# Designing a nanobody against CutA

The target is the divalent-cation tolerance protein CutA from Candidatus Diapherotrites archaeon.

Target sequence: MPAMSLIYSTFGSQETAEKTAKKLLEKRLIACAVFLPASSMYWWKGKLESAQEVILLAKTPKSKSVNVRAELEKIHPYETPCVLEIPASANAGYFKWLVKETALPQKPKKK

Starting nanobody, numbered sequentially rather than by an antibody scheme: EVQLQASGGGLVQPGGSLRLSCAASGIRLRFNIMSWYRQAPGKQREVVATITVFDIIKYQDSVEGRFTISRDMAKNTVYLQMNSLKPEDTAVYFCNAKSERPHSDEYWGQGTQVTVSS

Here is the predicted structure of the unmutated complex.
């Protein structure tokens, strides 16, 4: 099955996750962004805390993963963001669409 | 050490203008939501304007149209342009920085006095 990457990152709000994903989509670095509301739990200043977060799952061909992760880290609103690659295999039709959308040129500034 | 140094306050007549500055060190504006707060004598501190990492801006209703928040990333400084000042704008103005990360440190400047009177 053709190799793709799911790029996983977390955000403090749906709004900032969407704005970040839009920049990646406009650059044709990803073909699709999925947003998942999440609850997380972790230690903060010695106390176990809960937080509400938004997970971004961005879909891209494996060949673009390094560039997507570099750009995401560059534009992410957190100083030390979580930016993970999860390897995946796609069904052939979906993979062809994914490759096509991420191979298109960026839209010209003047039309 | 994180420091937020607010300046630019002073005495001004009604209808006048002032520009506040908040120079940050130890943090970068790129990673922080920046806000201006004010506190009048005997009143609680209230938010006046907020600018996010992606330049999404929100104002308190009483100042919208008169105040403008902006920032200069190269100087690591946030500004509050205050026009058409009124006596009710008299307060100590503070800058504030906080990350969008749900649990993060919050930083406050020492404040700068704005006085609007005849």
């Amino acid at each position: 099955m053709p190799a793709m990457s799911l790029i996983y990152s977390t955000f403090g709000s749906q709004e900032t996750a969407e704005k970040t994903a839009k920049k990646l989509l406009e650059k044709r670095l990803i073909a699709c962004a999925v947003f998942l509301p999440a609850s997380s739990m972790y230690w903060w200043k010695g106390k176990l805390e809960s937080a509400q977060e938004v997970i971004l799952l961005a879909k891209t061909p494996k060949s673009k993963s390094v560039n997507v992760r570099a750009e995401l880290e560059k534009i992410h609103p957190y100083e030390t963001p979580c930016v993970l690659e999860i390897p995946a295999s796609a069904n052939a039709g979906y993979f062809k669409w994914l490759v096509k959308e991420t191979a298109l040129p960026q839209k010209p500034k003047k039309k | 050490e994180v420091q937020l140094q607010a300046s630019g306050g002073g005495l001004v007549q009604p209808g006048g203008s002032l520009r506040l500055s908040c120079a940050a060190s130890g943090i970068r504006l790129r990673f922080n939501i920046m806000s201006w707060y004010r506190q009048a004598p005997g009143k609680q501190r209230e938010v006046v304007a907020t600018i996010t990492v992606f330049d999404i801006i929100k104002y308190q209703d009483s100042v919208e149209g008169r105040f403008t928040i902006s920032r200069d990333m190269a100087k690591n400084t946030v500004y509050l342009q205050m026009n058409s000042l009124k006596p009710e704008d008299t307060a100590v103005y503070f800058c504030n920085a906080k990350s969008e990360r749900p649990h993060s440190d919050e930083y406050w400047g020492q404040g700068t006095q704005v006085t609007v009177s005849s």

None of these binders was made or tested, so all structures and binding effects are predictions.

## 1. F31R

What happens when F31R puts a positive charge in place of an aromatic ring in the binder's CDR1?

Result: The change is predicted to diminish binding sharply. Phe31 rests against the target's Tyr78 and Glu79, whereas the arginine variant cannot be placed reliably. The nearby glutamate might seem to invite a positive partner, but packing by a flat ring probably matters more. The starting design remains the baseline.

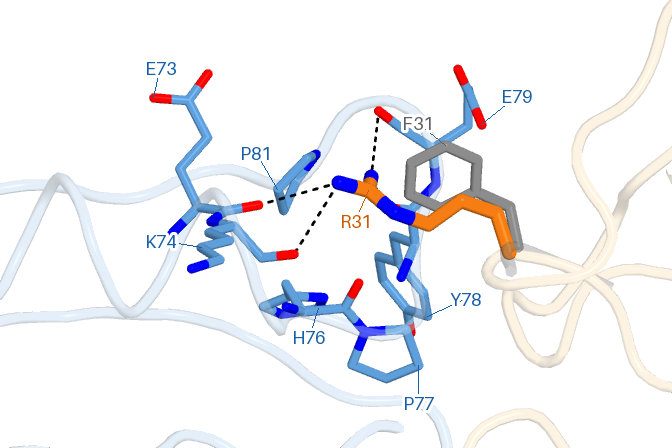
F31R, with the old side chain gray, the new one orange and target residues, including Tyr78 and Glu79, blue. Each close-up shows one of several predicted models, with close polar atoms joined by dashes; only those that persist from model to model count as bonds in the text.

## 2. N32S

Does a smaller polar side chain in CDR1, N32S, make a difference?

Result: This variant is predicted to boost binding, and it becomes the baseline. Neither Asn32 nor Ser32 touches the target consistently. Elsewhere, however, Phe31 gains contact with target Pro77, and the binder's Lys58 forms a salt bridge with target Glu15. The benefit appears indirect, perhaps because serine lets the loops settle differently.

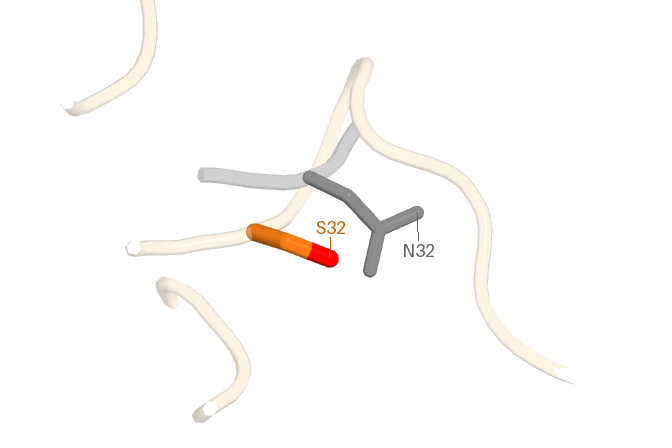
N32S, with no target residue near enough to show.

## 3. K58H

How does the binder respond to K58H, which exchanges a CDR2 lysine for histidine?

Result: Predicted binding is essentially unchanged, and the baseline keeps lysine. The salt bridge to target Glu15 gives way to a glancing contact from the shorter, mostly neutral histidine. This suggests that a full positive charge is dispensable here.

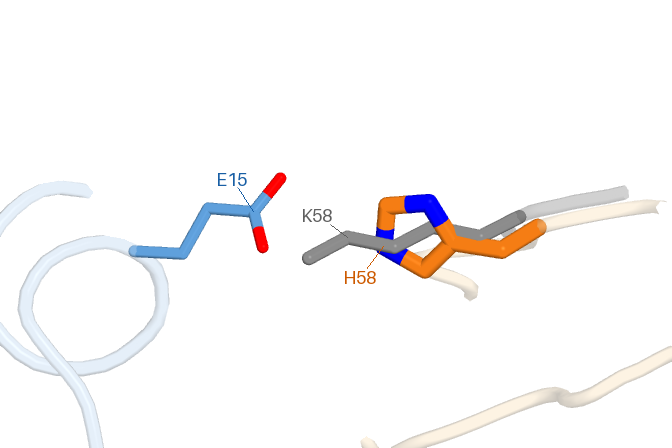
K58H beside the target's Glu15.

## 4. F31V

What if CDR1 position 31 stays hydrophobic but shrinks, through F31V?

Result: Valine is predicted to diminish binding greatly. It still meets the target's Tyr78 and Glu79 but misses Pro77, and the binder's Asp105 loses a salt bridge that it makes to target Lys47 in the baseline. A small branched group probably cannot cover this loop as a ring does.

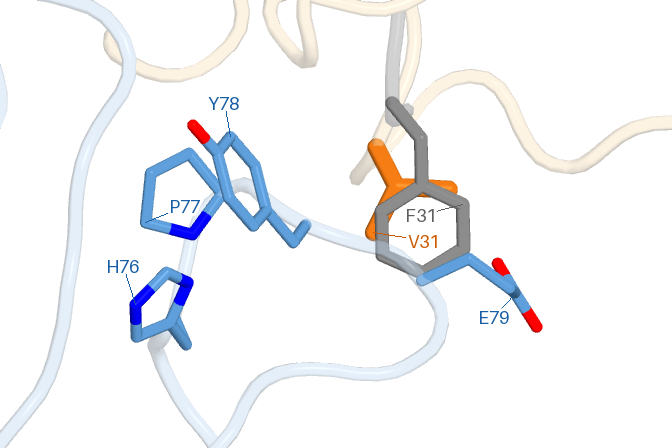
F31V with target residues His76 through Glu79.

## 5. F31Q

How does a neutral, polar side chain fare at the same site, in F31Q?

Result: Binding is predicted to diminish steeply. Phe31 lies against the target's Pro77, Tyr78 and Glu79, but with glutamine no convincing complex emerges. A flexible amide is costly to remove from water and seems a poor substitute for the ring.

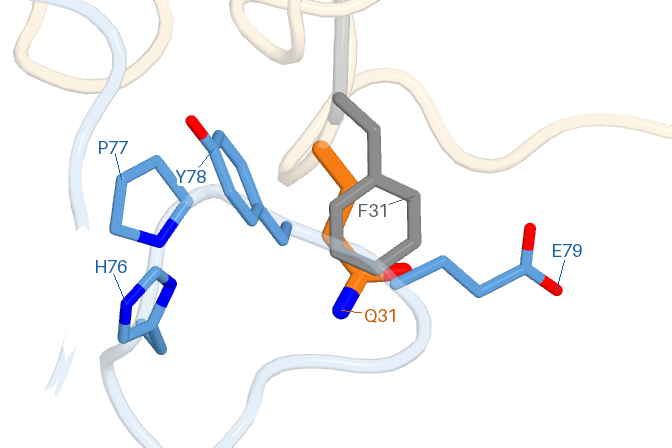
F31Q near the target's His76, Pro77, Tyr78 and Glu79.

## 6. R30N and H103Y

What follows from pairing a shorter CDR1 residue, R30N, with a larger CDR3 ring, H103Y?

Result: Together they are predicted to diminish binding. Arg30 hydrogen-bonds to the target backbone at Lys74 and His76, while Asn30 only grazes Pro77. Tyr103 lies against the target's Tyr42 and Trp44 but lacks histidine's backbone hydrogen bond to Tyr42 and its contact with Glu49.

The binder also loses links from Arg28 to target Glu79, Phe54 to target Lys23 and Ser104 to target Glu49. Either change could be responsible.

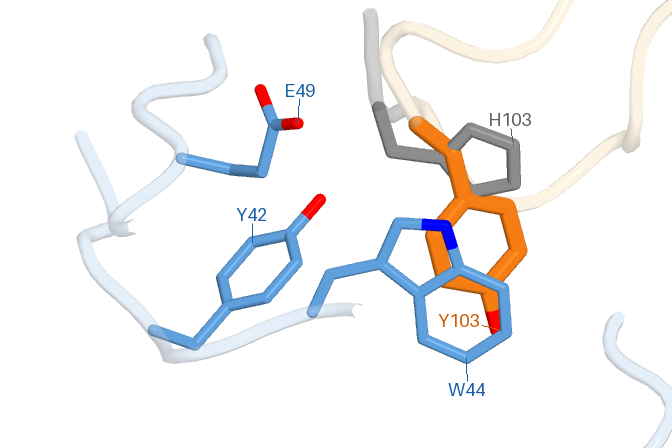
H103Y among the target's Tyr42, Trp44 and Glu49.

## 7. K58E

What does reversing a CDR2 charge with K58E do?

Result: The reversal is predicted to diminish binding severely. Lys58 pairs with target Glu15, and the glutamate variant finds no dependable binding position. Repulsion between the acids is a likely cause. Since histidine is tolerated, removing the attraction seems far less costly than introducing a like charge.

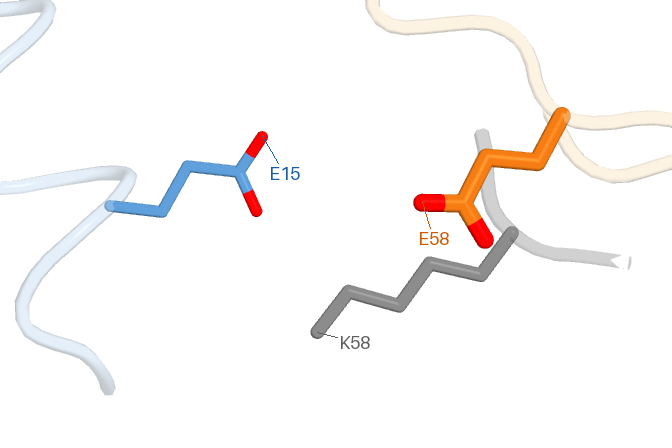
K58E with the target's Glu15.

## 8. S104W

How does CDR3 respond when S104W replaces a small hydroxyl group with a large ring?

Result: Tryptophan is predicted to diminish binding markedly. Ser104 hydrogen-bonds to target Glu49 through both backbone and side chain, whereas Trp104 packs against target Trp44 and makes a backbone hydrogen bond to it.

The binder's His103 loses Trp44 and picks up target Ala51, while Phe31 leaves target Pro77 and Asp105 leaves target Lys47. The new ring appears to displace its neighbor and shift the wider interface.

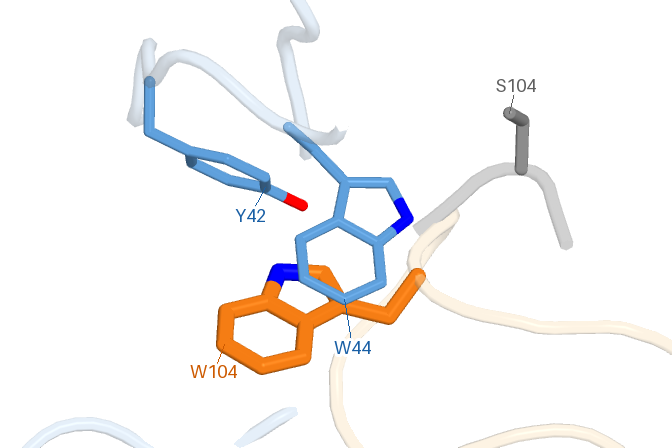
S104W near target Tyr42 and Trp44, with the old binder overlaid on the new pose.

## 9. V53A and K58H

What happens in CDR2 when V53A trims a side chain and K58H is applied alongside it?

Result: The pair is predicted to boost binding, and both changes join N32S in the baseline. Ala53 keeps valine's contact with target Pro77, and His58 hydrogen-bonds to target Glu15 in place of the salt bridge. The binder's Phe54 gains target Thr20, although Phe31 loses Pro77.

K58H alone makes little difference, so V53A probably contributes, perhaps in cooperation with histidine. The smaller residue may let CDR2 sit closer to the target helix.

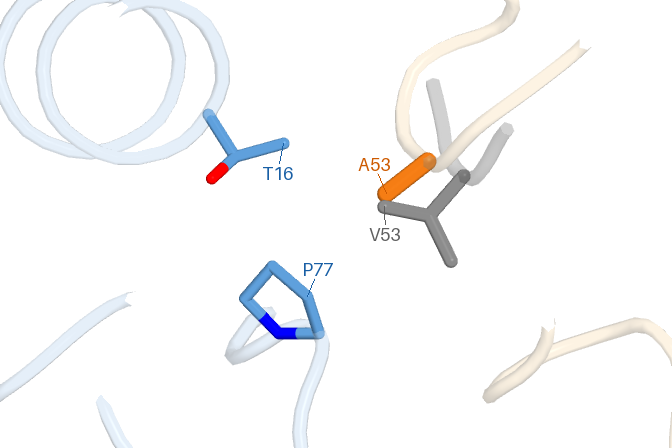
V53A near the target's Thr16 and Pro77.

## 10. F31Y

Does adding a hydroxyl to the CDR1 ring, through F31Y, matter?

Result: The addition is predicted to diminish binding. Both rings rest on the target's Tyr78 and Glu79, so the contacts do not explain the loss. The penalty is milder than for arginine, valine or glutamine, consistent with a preference for an aromatic shape.

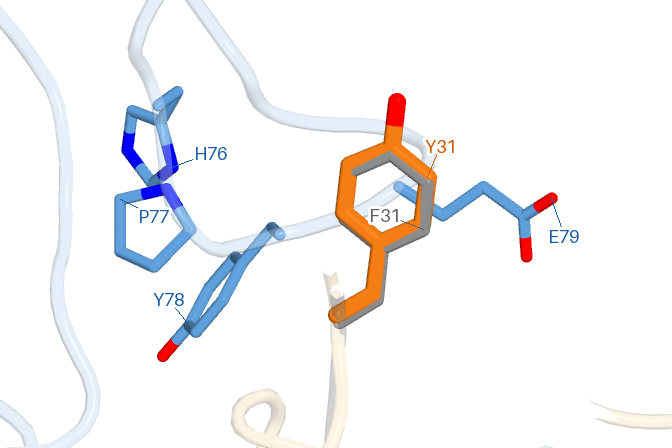
F31Y alongside target residues His76 through Glu79.

## 11. E100Y

What comes of E100Y, which trades a CDR3 acid for an aromatic residue?

Result: Predicted binding diminishes greatly. In the baseline, Glu100 fits against the target's Pro77 and Tyr78, but the tyrosine variant has no trustworthy bound arrangement. Although proline and tyrosine often welcome aromatic partners, there may be too little room here.

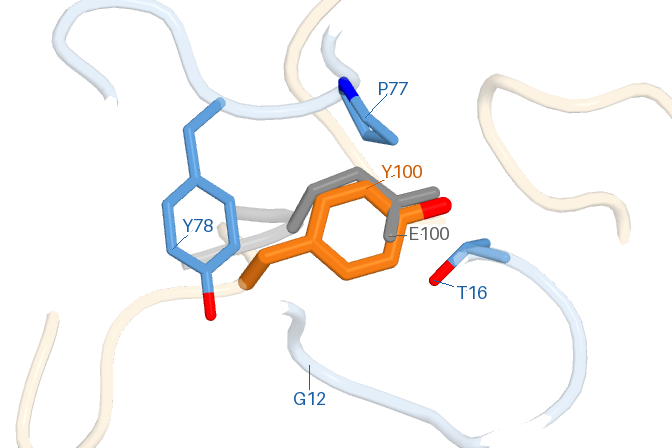
E100Y overlaid on the earlier design's pose, with target Gly12, Thr16, Pro77 and Tyr78.

## 12. F54S and R101L

How do F54S in CDR2 and R101L in CDR3 act together?

Result: This combination is predicted to diminish binding drastically, leaving the binder's placement uncertain. In the baseline, Phe54 spans the target's helical Thr16, Lys19, Thr20 and Lys23, as well as Pro77. Arg101 lies against target Tyr42 and Tyr78 and hydrogen-bonds to the backbone of Thr80.

Serine offers little packing surface, and leucine's side chain cannot donate a hydrogen bond. Both losses could matter, but their effects cannot be separated.

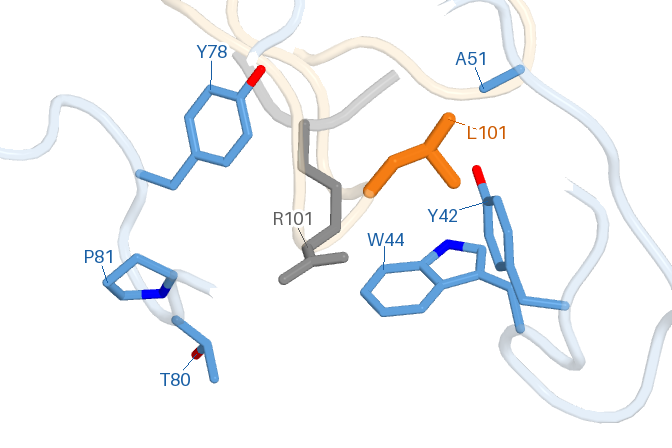
R101L with target residues including Tyr42, Tyr78 and Thr80.

## 13. R30L

What if R30L makes CDR1 position 30 hydrophobic?

Result: Leucine is predicted to diminish binding strongly. Arg30 hydrogen-bonds to the target backbone at Lys74, Ile75 and His76, while Leu30 merely brushes target Pro37. The binder's His103 also loses its backbone hydrogen bond to target Tyr42. Arginine probably suits this site because the end of a helix exposes carbonyl oxygens to its long, positively charged side chain.

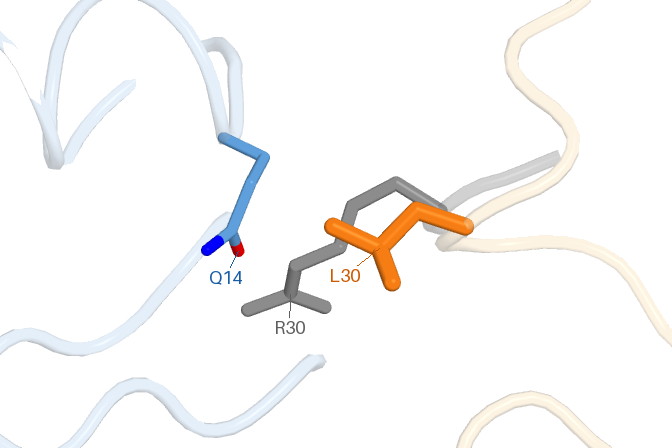
R30L near target Gln14, with the old binder superimposed on the new pose.

## 14. R28F

What is the effect of R28F, which swaps another CDR1 arginine for phenylalanine?

Result: The swap is predicted to diminish binding sharply. Arg28 only skims target Glu79 in this baseline, and Phe28 makes no lasting contact. Meanwhile Ala53 loses target Pro77, Phe54 loses target Lys23 and Arg101 loses target Tyr42. This peripheral arginine may help orient the binder through charge attraction or loop shape.

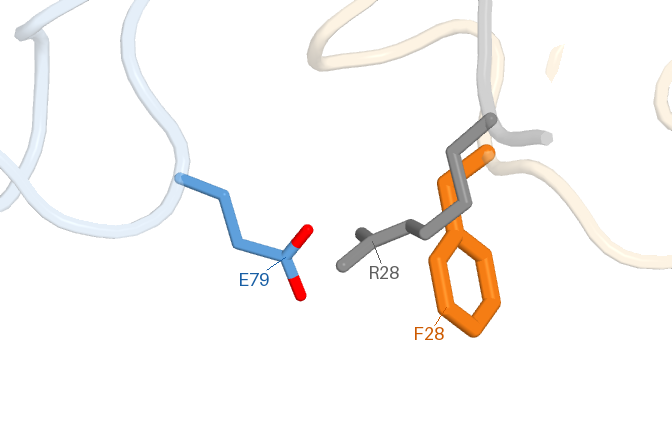
R28F and the target's Glu79.

## 15. P102K

How does the design fare when P102K replaces the CDR3 proline with lysine?

Result: Binding is predicted to diminish by a wide margin. Pro102 nestles among the target's Gly12, Ala51, Glu53 and Tyr78. Of these, lysine retains only Gly12, adding a hydrogen bond to its backbone. The backbone bond to target Tyr42 survives, and the binder's Asp105 gains packing against target Lys45. These additions apparently cannot replace proline's compact fit and rigidity.

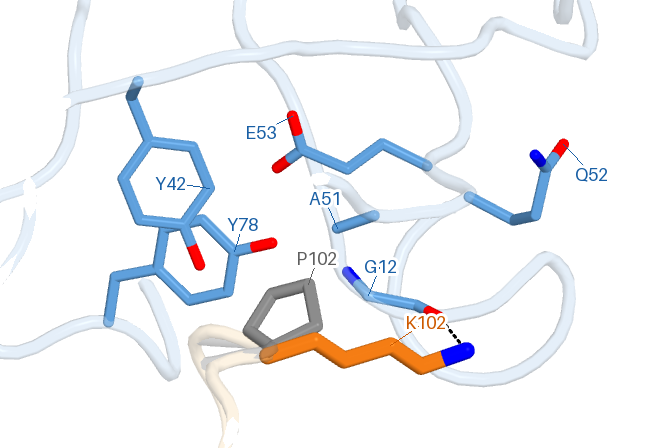
P102K with target residues including Gly12, Tyr42, Ala51 and Glu53.

## 16. D105P

What happens when D105P introduces a proline farther along CDR3?

Result: This change is predicted to diminish binding heavily. Asp105 forms a salt bridge with target Lys45, whereas Pro105 has no stable partner. The binder also loses contacts from His58 to target Glu15, Arg101 to target Tyr42 and Pro102 to target Glu53. Both the missing charge and a constrained backbone may contribute.

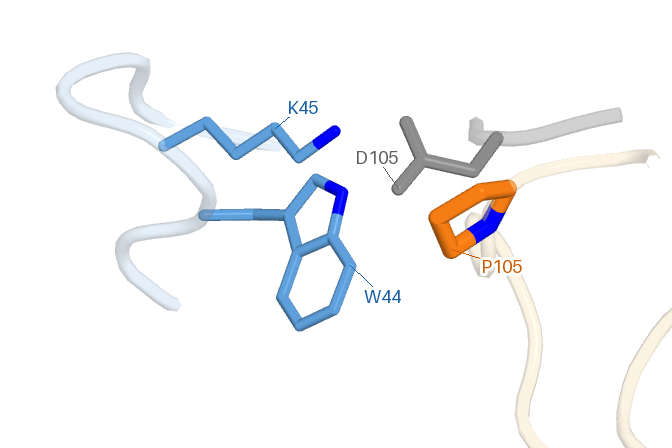
D105P near the target's Trp44 and Lys45.

## 17. F31V and R101I

What do branched hydrophobic residues do when F31V in CDR1 accompanies R101I in CDR3?

Result: They are predicted to diminish binding severely, and no clear binding mode emerges. In the baseline, Phe31 and Arg101 both touch target Tyr78, with Arg101 also bonding to the target backbone at Thr80. F31V is already very damaging alone on an earlier baseline, so the cost of R101I remains unknown.

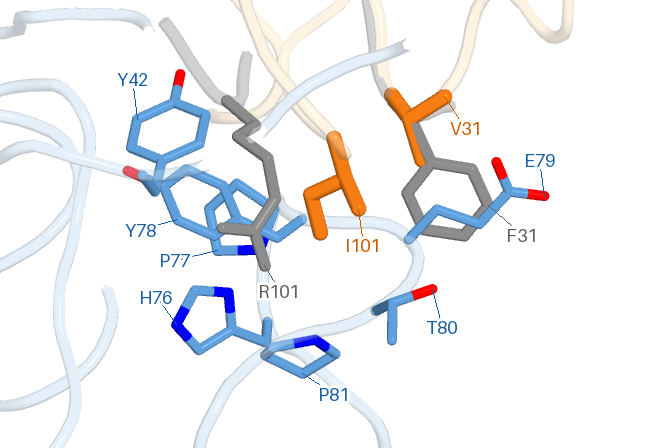
R101I and F31V overlaid on the earlier design's pose, with target Tyr42 and His76 through Pro81.

## 18. H103N

What does H103N do by replacing a polar CDR3 ring with a small amide?

Result: Asparagine is predicted to diminish binding greatly, so the baseline stands. His103 sits against the target's Tyr42, Trp44 and Glu49 and makes a backbone hydrogen bond to Tyr42, while the variant cannot be positioned with confidence. Asparagine can mimic some of histidine's hydrogen bonding, but this aromatic patch probably needs the ring's surface.

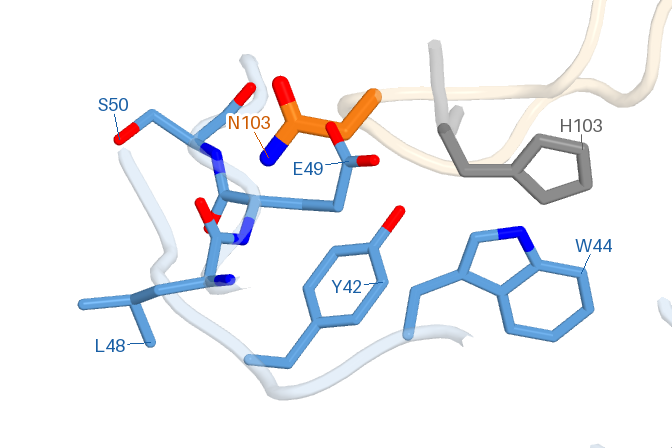
H103N superimposed on the earlier design's pose, with target residues including Tyr42, Trp44 and Glu49.

## What this target wants from a binder

The best design is variant 9, carrying N32S, V53A and K58H. Together these changes are predicted to boost binding greatly over the start, with moderate confidence in the modelled interface.

Final sequence: EVQLQASGGGLVQPGGSLRLSCAASGIRLRFSIMSWYRQAPGKQREVVATITAFDIIHYQDSVEGRFTISRDMAKNTVYLQMNSLKPEDTAVYFCNAKSERPHSDEYWGQGTQVTVSS

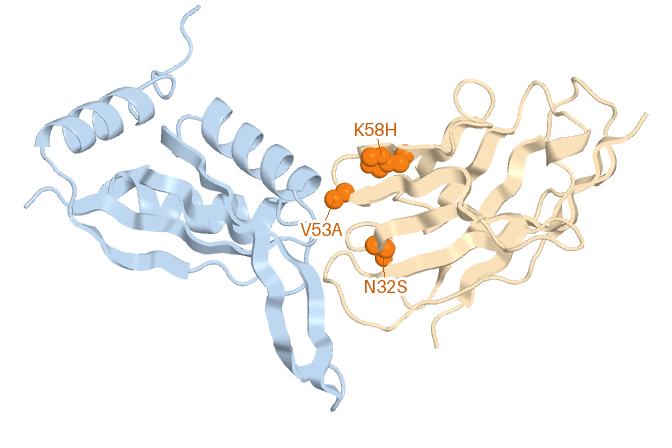
The final complex, with the target pale blue, the binder pale orange and side chains that differ from the start as orange spheres.

In CDR1, the predictions favor Arg30 for bonding to the target backbone from Lys74 to His76, and Phe31 for covering target Tyr78 and Glu79. Arg28 and Ser32 seem to provide mostly indirect support.

In CDR2, the favored design has a small Ala53 at target Pro77 and hydrophobic Phe54 and Ile56 along the target helix, although neither of the latter is varied alone. Position 58 suits a hydrogen-bond donor or positive charge facing target Glu15.

In CDR3, the predictions favor keeping Glu100 against target Pro77 and Tyr78, a compact Pro102, and the His103 ring against target Tyr42 and Trp44. A small, polar Ser104 serves target Glu49, and an acidic Asp105 pairs with target Lys45. Arg101 combines packing with a bond to the target backbone, though its individual importance is unresolved.

The predictions argue against replacing Phe31, putting hydrophobic residues at 28 or 30, placing an acid at 58, adding bulky rings at 100 or 104, removing the rings at 102 or 103, or introducing proline at 105. They favor modest reductions in size beside the main contact residues, with those residues left intact.